# Tuning an antibody Fv against a Paenibacillus small, acid-soluble spore protein

The target is a small, acid-soluble spore protein of the H family from Paenibacillus, its residues written without a prefix: MDVNRAQEIVDSPKEFVVQLNNKEVWIDSVDSTTKTATVHERSGDYQASKTVRVDQLKELGEADNRM

The starting Fv, with heavy (H:) and light (L:) chains each numbered sequentially: VH: EVKLQESGPSLVKPSQTLSLTCSVTGDSFSYNYWSWIRQFPGNRLEYMGFVDDEGNPTYNPSLKSRISITRDTSKNQYYLDLNSVTTEDTAVYYCANSRLKYWGQGTTVTVSS VL: DIELTQSPATLSVTPGNSVSISCRASQSLQNENGVNVLFWYQQKSHESPRLLIKYVTTLQSGIPSRFSGSGSGTDFTLSINSVETEDLAVYFCQQGLTKSLTFGGGTKLEIK

A model of the two together, with the target as the first chain:
């Protein structure tokens, strides 16, 4: 994923399915200068937050509103 | 675009159950985690808990004997039930997503005889 | 629970001057990955809180650059450079290190 897309996801009112090493994550913030993002596993808490390169993140699509 | 709105009674008697609804408009209701926060007179904020995308709640330990948070994905709504209220439960109640980026406008609940 | 102590409780400032608000945690907010899990919120009268700063330093989109954050471990600071009249609000820190999220007691910024 590139930095501009990661920033769009963070700023979007829509949620997108994002993975880091086949784990779904929340993108909490993006640093465009270092090309990094602070993320945490979706099922975890902020205690597992870590900063990774944005190019390690994979977008799978919009999160569906499932009924 | 994402909007949250609290609804429910503004006055509840001591010992009763406080029941609130949060209605969410916009995208991604089922994927998000949804929270309740309250603000006491004097500005103190208290995180009450959340419900995850599978309907499993996590509660503030100070409330866990009295609190229930549930959701209905068919209505894009989630709910707060707080049992056995006292005057100390008088507060503004907010709904929010779990990352606390989107907040409702809040609803004032007074617990009084 | 992690206690957050803000100081001062009330701060009065002339527009154009700069201010700093302190948040002190009862234990380190740095996680095992070296990330400090501390956020700042602004709340204007009759409004809900608004997210200002994520992870100590990262401004939320749409927040003016006169806001900044610093600190690590147990001591954190929100700074407002060249305060404007619209900055009249109560400011809160919030830790997210655990699922039992806690907030500071708030700092009321008054504009003189």
């Amino acid at each position: 994923m590139d930095v501009n897309r990661a920033q769009e996801i963070v700023d979007s009112p829509k949620e997108f399915v994002v993975q880091l090493n086949n784990k779904e994550v929340w993108i909490d913030s993006v640093d465009s200068t270092t090309k990094t993002a602070t993320v945490h596993e979706r099922s975890g808490d902020y205690q597992a937050s870590k900063t990774v390169r944005v190019d390690q993140l994979k977008e799978l699509g919009e999160a569906d509103n499932r009924m | 675009e994402v909007k949250l709105q609290e609804s429910g009674p503004s006055l509840v008697k001591p010992s009763q159950t406080l029941s609130l609804t949060c209605s969410v408009t916009g995208d991604s209701f089922s994927y998000n985690y949804w929270s309740w926060i309250r603000q006491f007179p004097g500005n103190r904020l208290e995180y009450m808990g959340f419900v995850d995308d599978e309907g499993n709640p996590t509660y503030n330990p100070s409330l866990k004997s009295r609190i229930s948070i549930t959701r209905d994905t068919s209505k894009n709504q989630y709910y707060l039930d707080l049992n056995s209220v006292t005057t100390e439960d008088t507060a503004v109640y907010y709904c929010a997503n779990s990352r606390l980026k989107y907040w409702g406008q809040g609803t004032t609940v007074t617990v009084s005889s | 629970d992690i206690e957050l102590t803000q100081s001062p409780a009330t701060l009065s400032v002339t527009p154009g001057n700069s201010v700093s608000i302190s948040c002190r945690a009862s234990q380190s907010l740095q996680n095992e990955n070296g990330v400090n899990v501390l956020f700042w919120y602004q709340q204007k009268s009759h409004e809900s809180p608004r997210l200002l700063i994520k992870y100590v330093t990262t401004l939320q989109s749409g927040i003016p650059s006169r806001f900044s954050g610093s600190g690590s471990g147990t001591d954190f600071t929100l700074s407002i450079n060249s305060v404007e009249t619209e900055d009249l609000a109560v400011y809160f820190c919030q830790q997210g290190l655990t699922k039992s999220l806690t907030f500071g007691g708030g700092t009321k910024l008054e504009i003189k």

All structures and binding outcomes here are computed predictions, and none comes from an assay.

## Heavy-chain loops and the light-chain face

H:Y31F/H:Y33I/L:V35L underperforms the starting design in silico by a wide margin. Originally, H:Y31 lies against E15, V17, W26, R42 and A63 and hydrogen bonds to E24, H:Y33 hydrogen bonds to the R42 backbone, and L:V35 touches S49 and K50. The variant cannot be placed reliably on the target. Losing the tyrosine hydroxyls is a plausible cause, though the mutations are not tested separately.

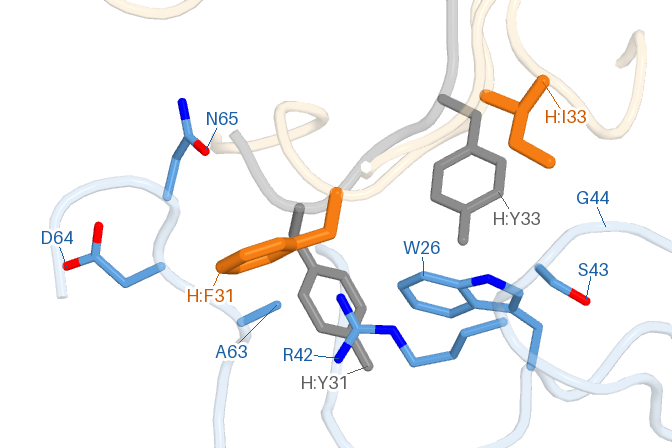
H:Y31F/H:Y33I near W26, R42 and A63, with old side chains in gray, new ones in orange and target residues in blue. Only one of the repeated predictions is pictured each time, with dashes for its possible hydrogen bonds; the text goes by what most predictions agree on, which may be fewer bonds.

H:K101R/L:K54M is predicted to diminish binding sharply. The arginine keeps the lysine's hydrogen bond to the V10 backbone, while L:M54 only rests against D28, whose backbone L:K54 bonds to. Elsewhere, H:R99 gains a salt bridge to D28, H:S28 lets go of E15, and H:Y31 loses its backbone bond to R42. That rearrangement may matter more than either local change.

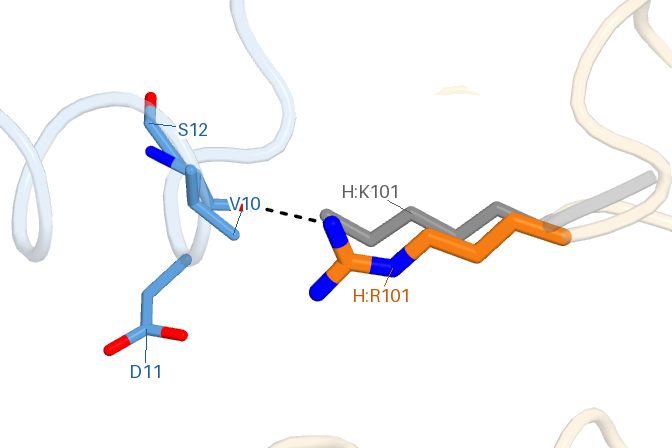
H:K101R beside V10, D11 and S12.

In silico, H:D27W/L:V37W falls far short of the parent sequence. H:D27 normally contacts K14 and L:V37 sits against Y46. No dependable complex emerges with the tryptophans, perhaps because an indole is too bulky for the space a valine fills next to Y46.

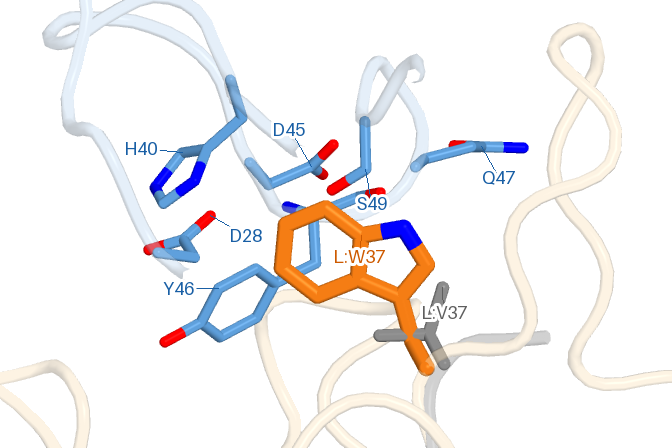
L:V37W near D28, H40 and Y46, with the variant overlaid on the earlier design's pose.

H:S30T/L:Y55H also underperforms badly in silico. H:S30 has no lasting target contact, whereas L:Y55 hydrogen bonds to D28 and S49 and also lies against T38 and Y46. The variant's placement is uncertain. Histidine is the likelier culprit, since its shorter side chain may not span those partners.

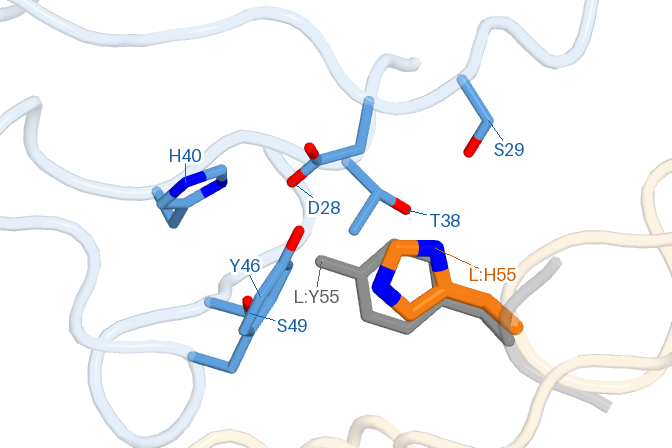
L:Y55H among D28, T38, Y46 and S49.

With H:S28R/L:Y55W/L:S61D, predicted binding drops steeply. The mutations disturb the H:S28 bond to the E15 backbone, the L:Y55 network and the L:S61 bond to D11, and no trustworthy pose remains. Tryptophan lacks tyrosine's hydroxyl, and an aspartate facing D11 invites repulsion, so several explanations are open.

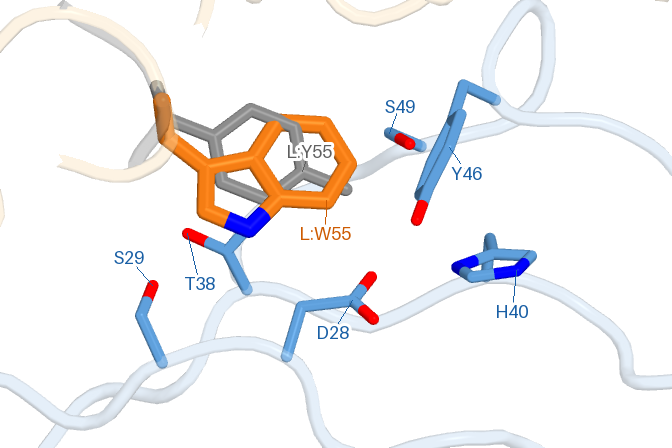
L:Y55W near D28, T38, Y46 and S49, superimposed on the earlier design's pose.

## Around R42 and the Y46–K50 loop

H:Y33F/H:D53S is predicted to diminish binding greatly. H:F33 still lies against R42 and also touches S43, but it cannot make the tyrosine's bond to the R42 backbone. H:S53 offers R42 a neutral hydrogen bond in place of a salt bridge. The inference is that this arginine needs polar, charge-matched partners as well as a ring to lean on.

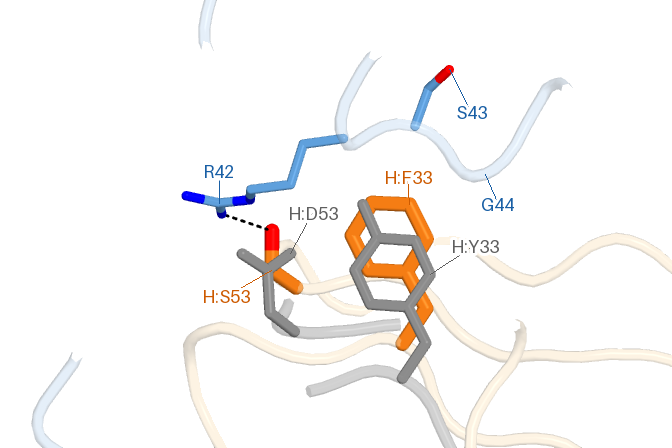
H:Y33F/H:D53S next to R42, S43 and G44.

H:D27A/L:N33K heavily underperforms the parent sequence in silico. H:D27 borders K14, while L:N33 hydrogen bonds to the backbone of A48 and S49 and touches K50. The variant finds no convincing pose. A short amide suits exposed backbone well, and a lysine would probably overshoot it while bringing positive charge toward K50.

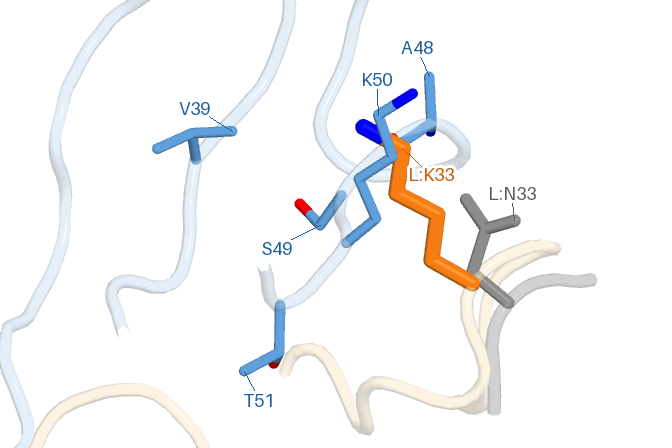
L:N33K near A48, S49 and K50, shown on the earlier design's pose.

H:Y102N/L:L97F leaves predicted binding essentially unchanged. H:Y102 only grazes S12 and P13, and the asparagine makes no steady contact. L:F97 lies against Q47 just as leucine does. Both positions look tolerant, and the starting design remains the parent sequence.

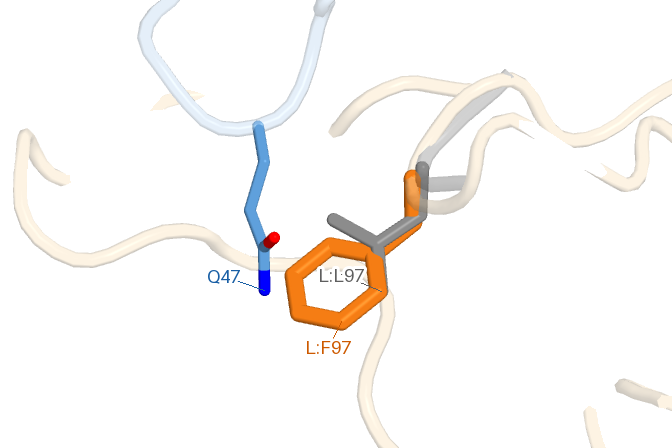
L:L97F beside Q47.

H:D27L/L:V35L/L:G96A outperforms the parent sequence in silico, and all three mutations carry forward. H:L27 shifts from K14 to P13, whose nonpolar ring suits a leucine. L:L35 keeps the S49 and K50 contacts, and the methyl of L:A96 settles against Y46, which glycine hardly reaches. L:E32 also gains a backbone bond with Q47, and H:S28 a bond to D64. Snugger packing may explain the gain, but no single mutation can claim it. The presence of L:V35L here does point toward the tyrosine replacements as the first variant's problem.

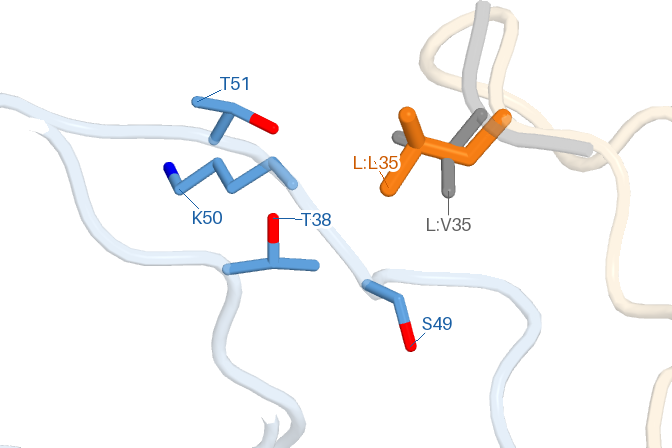
L:V35L near T38, S49, K50 and T51.

For L:L35H/L:L97I, predicted binding is about level with the new parent sequence, so neither mutation is kept. Histidine gives up S49, stays against K50 and hydrogen bonds to the side chain and backbone of T51. L:I97 retains the Q47 contact and adds a backbone bond to it, while H:V2 and H:L27 lose P13. The new bonds may simply offset lost packing and the cost of displacing water.

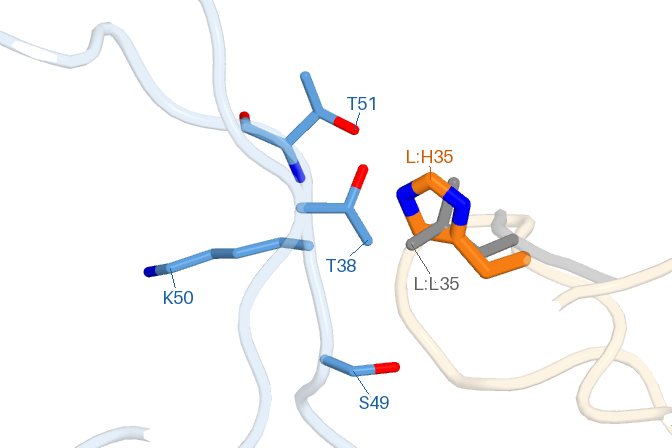
L:L35H near S49, K50 and T51.

## The W26 and D28 surfaces and their neighbours

H:Y31H/H:D53N/L:Y55L is predicted to diminish binding severely. It replaces the tyrosine over W26, neutralizes the salt-bridge partner of R42 and removes the ring and hydroxyl that engage D28 and S49. The model gives no reliable complex, and with all these sites altered together, the blame cannot be divided.

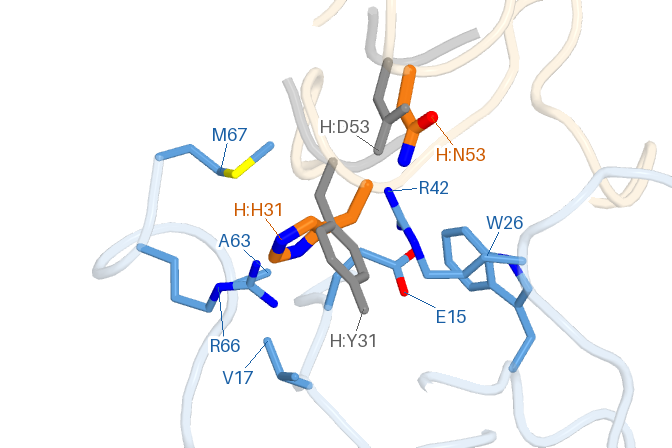
H:Y31H/H:D53N near E15, W26 and R42, with the variant placed on the earlier design's pose.

A large in silico loss follows H:R99A/L:Y55N. In the parent sequence, H:R99 forms a salt bridge with E15 and lies along W26 and H40. Alanine has neither the charge nor the length for that, and asparagine is probably too short to cover the L:Y55 site. Again, the variant has no credible pose.

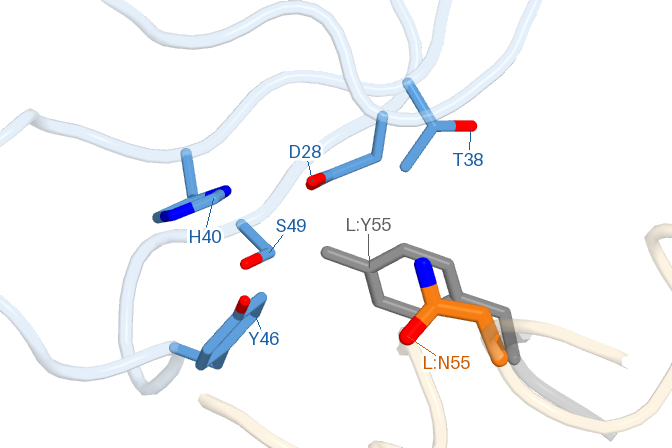
L:Y55N near D28, T38, Y46 and S49, overlaid on the earlier design's pose.

H:D52N/L:T58Q is predicted to boost binding and becomes the parent sequence. L:T58 merely touches S29, whereas the longer glutamine hydrogen bonds to both S29 and T38, a natural match of an amide to hydroxyl-bearing residues. H:N32 also gains a bond to E15. Position H:52 has no steady target contact before or after, so glutamine is the more visible explanation, although removing a negative charge near an acidic target could contribute.

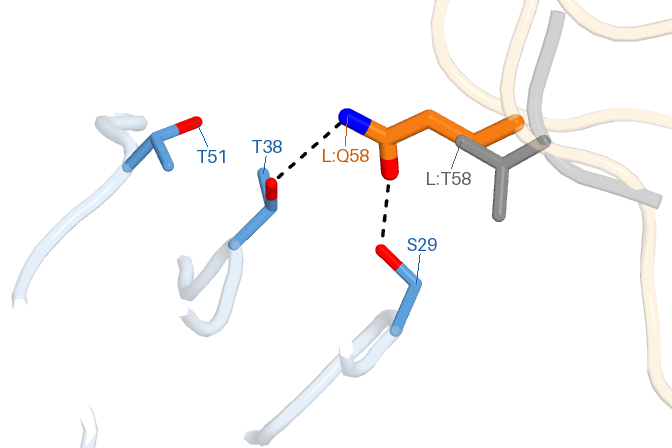
L:T58Q beside S29, T38 and T51.

## CDR-H1 against E15 and R42

H:L27D/H:Y33H/L:L97I underperforms dramatically in silico. The restored aspartate leaves P13 for a salt bridge with K14, and L:I97 still touches Q47. H:H33 loses the tyrosine's contacts with R42 and S43 and only brushes W26. H:Y31 also loses E24, and H:S28 loses E15. New salt bridges, including H:K101 to D11, do not compensate. Histidine is a reasonable suspect, though reverting H:L27 may cost something too.

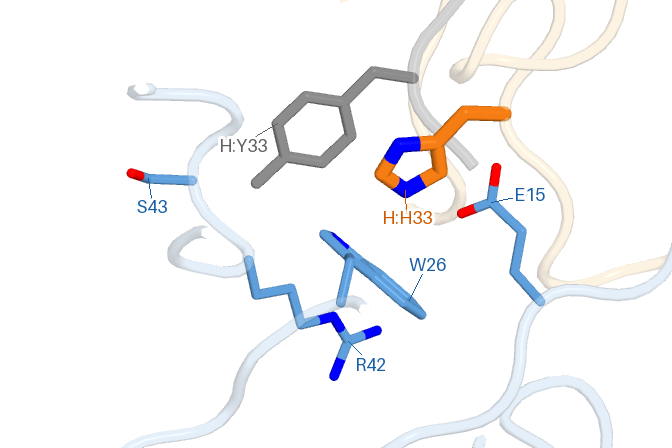
H:Y33H near E15, W26, R42 and S43.

H:Y31Q/L:L97I is predicted to diminish binding drastically. Glutamine touches only A63 and D64, abandoning the tyrosine's packing on E15, V17, W26 and R42 and its bonds to E24 and R42. H:Y33 stops lying against R42 as well. L:I97 keeps Q47 and already appears in a neutral variant, so losing H:Y31 is the likely cause.

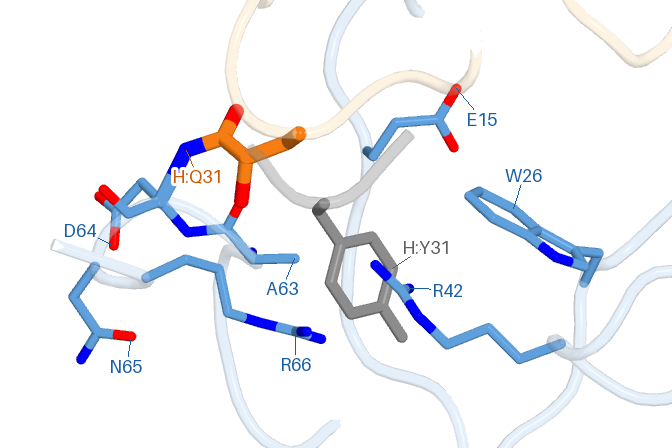
H:Y31Q near W26, R42, A63 and D64.

H:N32D/L:K54M outperforms the parent sequence in silico, and both mutations are kept. The contacts do not explain why. H:D32 trades a hydrogen bond to E15 for a like charge close by, L:M54 stays against D28 without the salt bridge that lysine makes in this parent sequence, and L:Q58 loses its bond to S29. The result does suggest that H:K101R drove the earlier loss involving L:K54M, although the surrounding sequence has changed since.

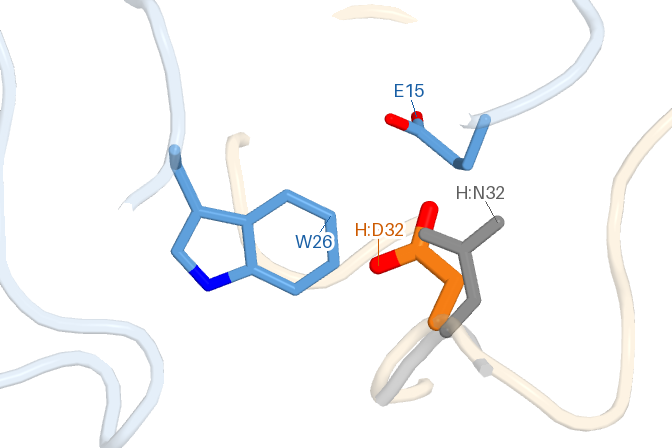
H:N32D next to E15 and W26.

## The whole interface

The best design carries H:D27L/H:N32D/H:D52N/L:V35L/L:K54M/L:T58Q/L:G96A. It far outperforms the starting design in silico, and its interface is predicted with confidence.

Its sequence is: VH: EVKLQESGPSLVKPSQTLSLTCSVTGLSFSYDYWSWIRQFPGNRLEYMGFVNDEGNPTYNPSLKSRISITRDTSKNQYYLDLNSVTTEDTAVYYCANSRLKYWGQGTTVTVSS VL: DIELTQSPATLSVTPGNSVSISCRASQSLQNENGLNVLFWYQQKSHESPRLLIMYVTQLQSGIPSRFSGSGSGTDFTLSINSVETEDLAVYFCQQALTKSLTFGGGTKLEIK

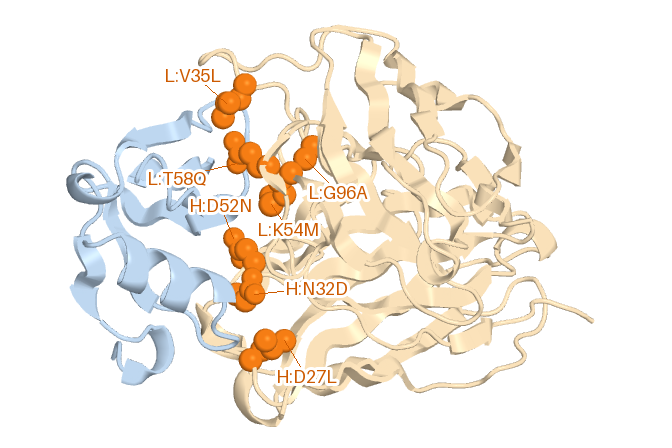
The final complex, with the target in pale blue, the binder in pale orange and side chains that differ from the start as orange spheres.

For this target, the predictions favor tyrosines that both pack and hydrogen bond: H:Y31 over V17 and W26 with a bond to E24, H:Y33 at R42, and L:Y55 among D28, T38, Y46 and S49. Every variant replacing one of them does far worse in silico, though always alongside other mutations. They also favor keeping the acidic H:D53 opposite R42, the basic H:R99 opposite E15, lysine at H:101, and the short amides L:N31 and L:N33 along the backbone from Y46 to S49.

Around that core, predicted gains accompany modest nonpolar additions, with leucine at H:27 by P13, leucine at L:35 by K50 and alanine at L:96 by Y46, plus a longer amide at L:58 that reaches T38. Positions L:97 and H:102 appear forgiving, while H:D32 and L:M54 are favored as a pair without a clear structural reason.

The models argue against trimming the tyrosines or their hydroxyls, crowding Y46 with tryptophan, and placing lysine beside K50 or aspartate beside D11. They also caution against judging by bonds alone, since a variant can gain salt bridges and still lose predicted binding when CDR-H1 slips from its site.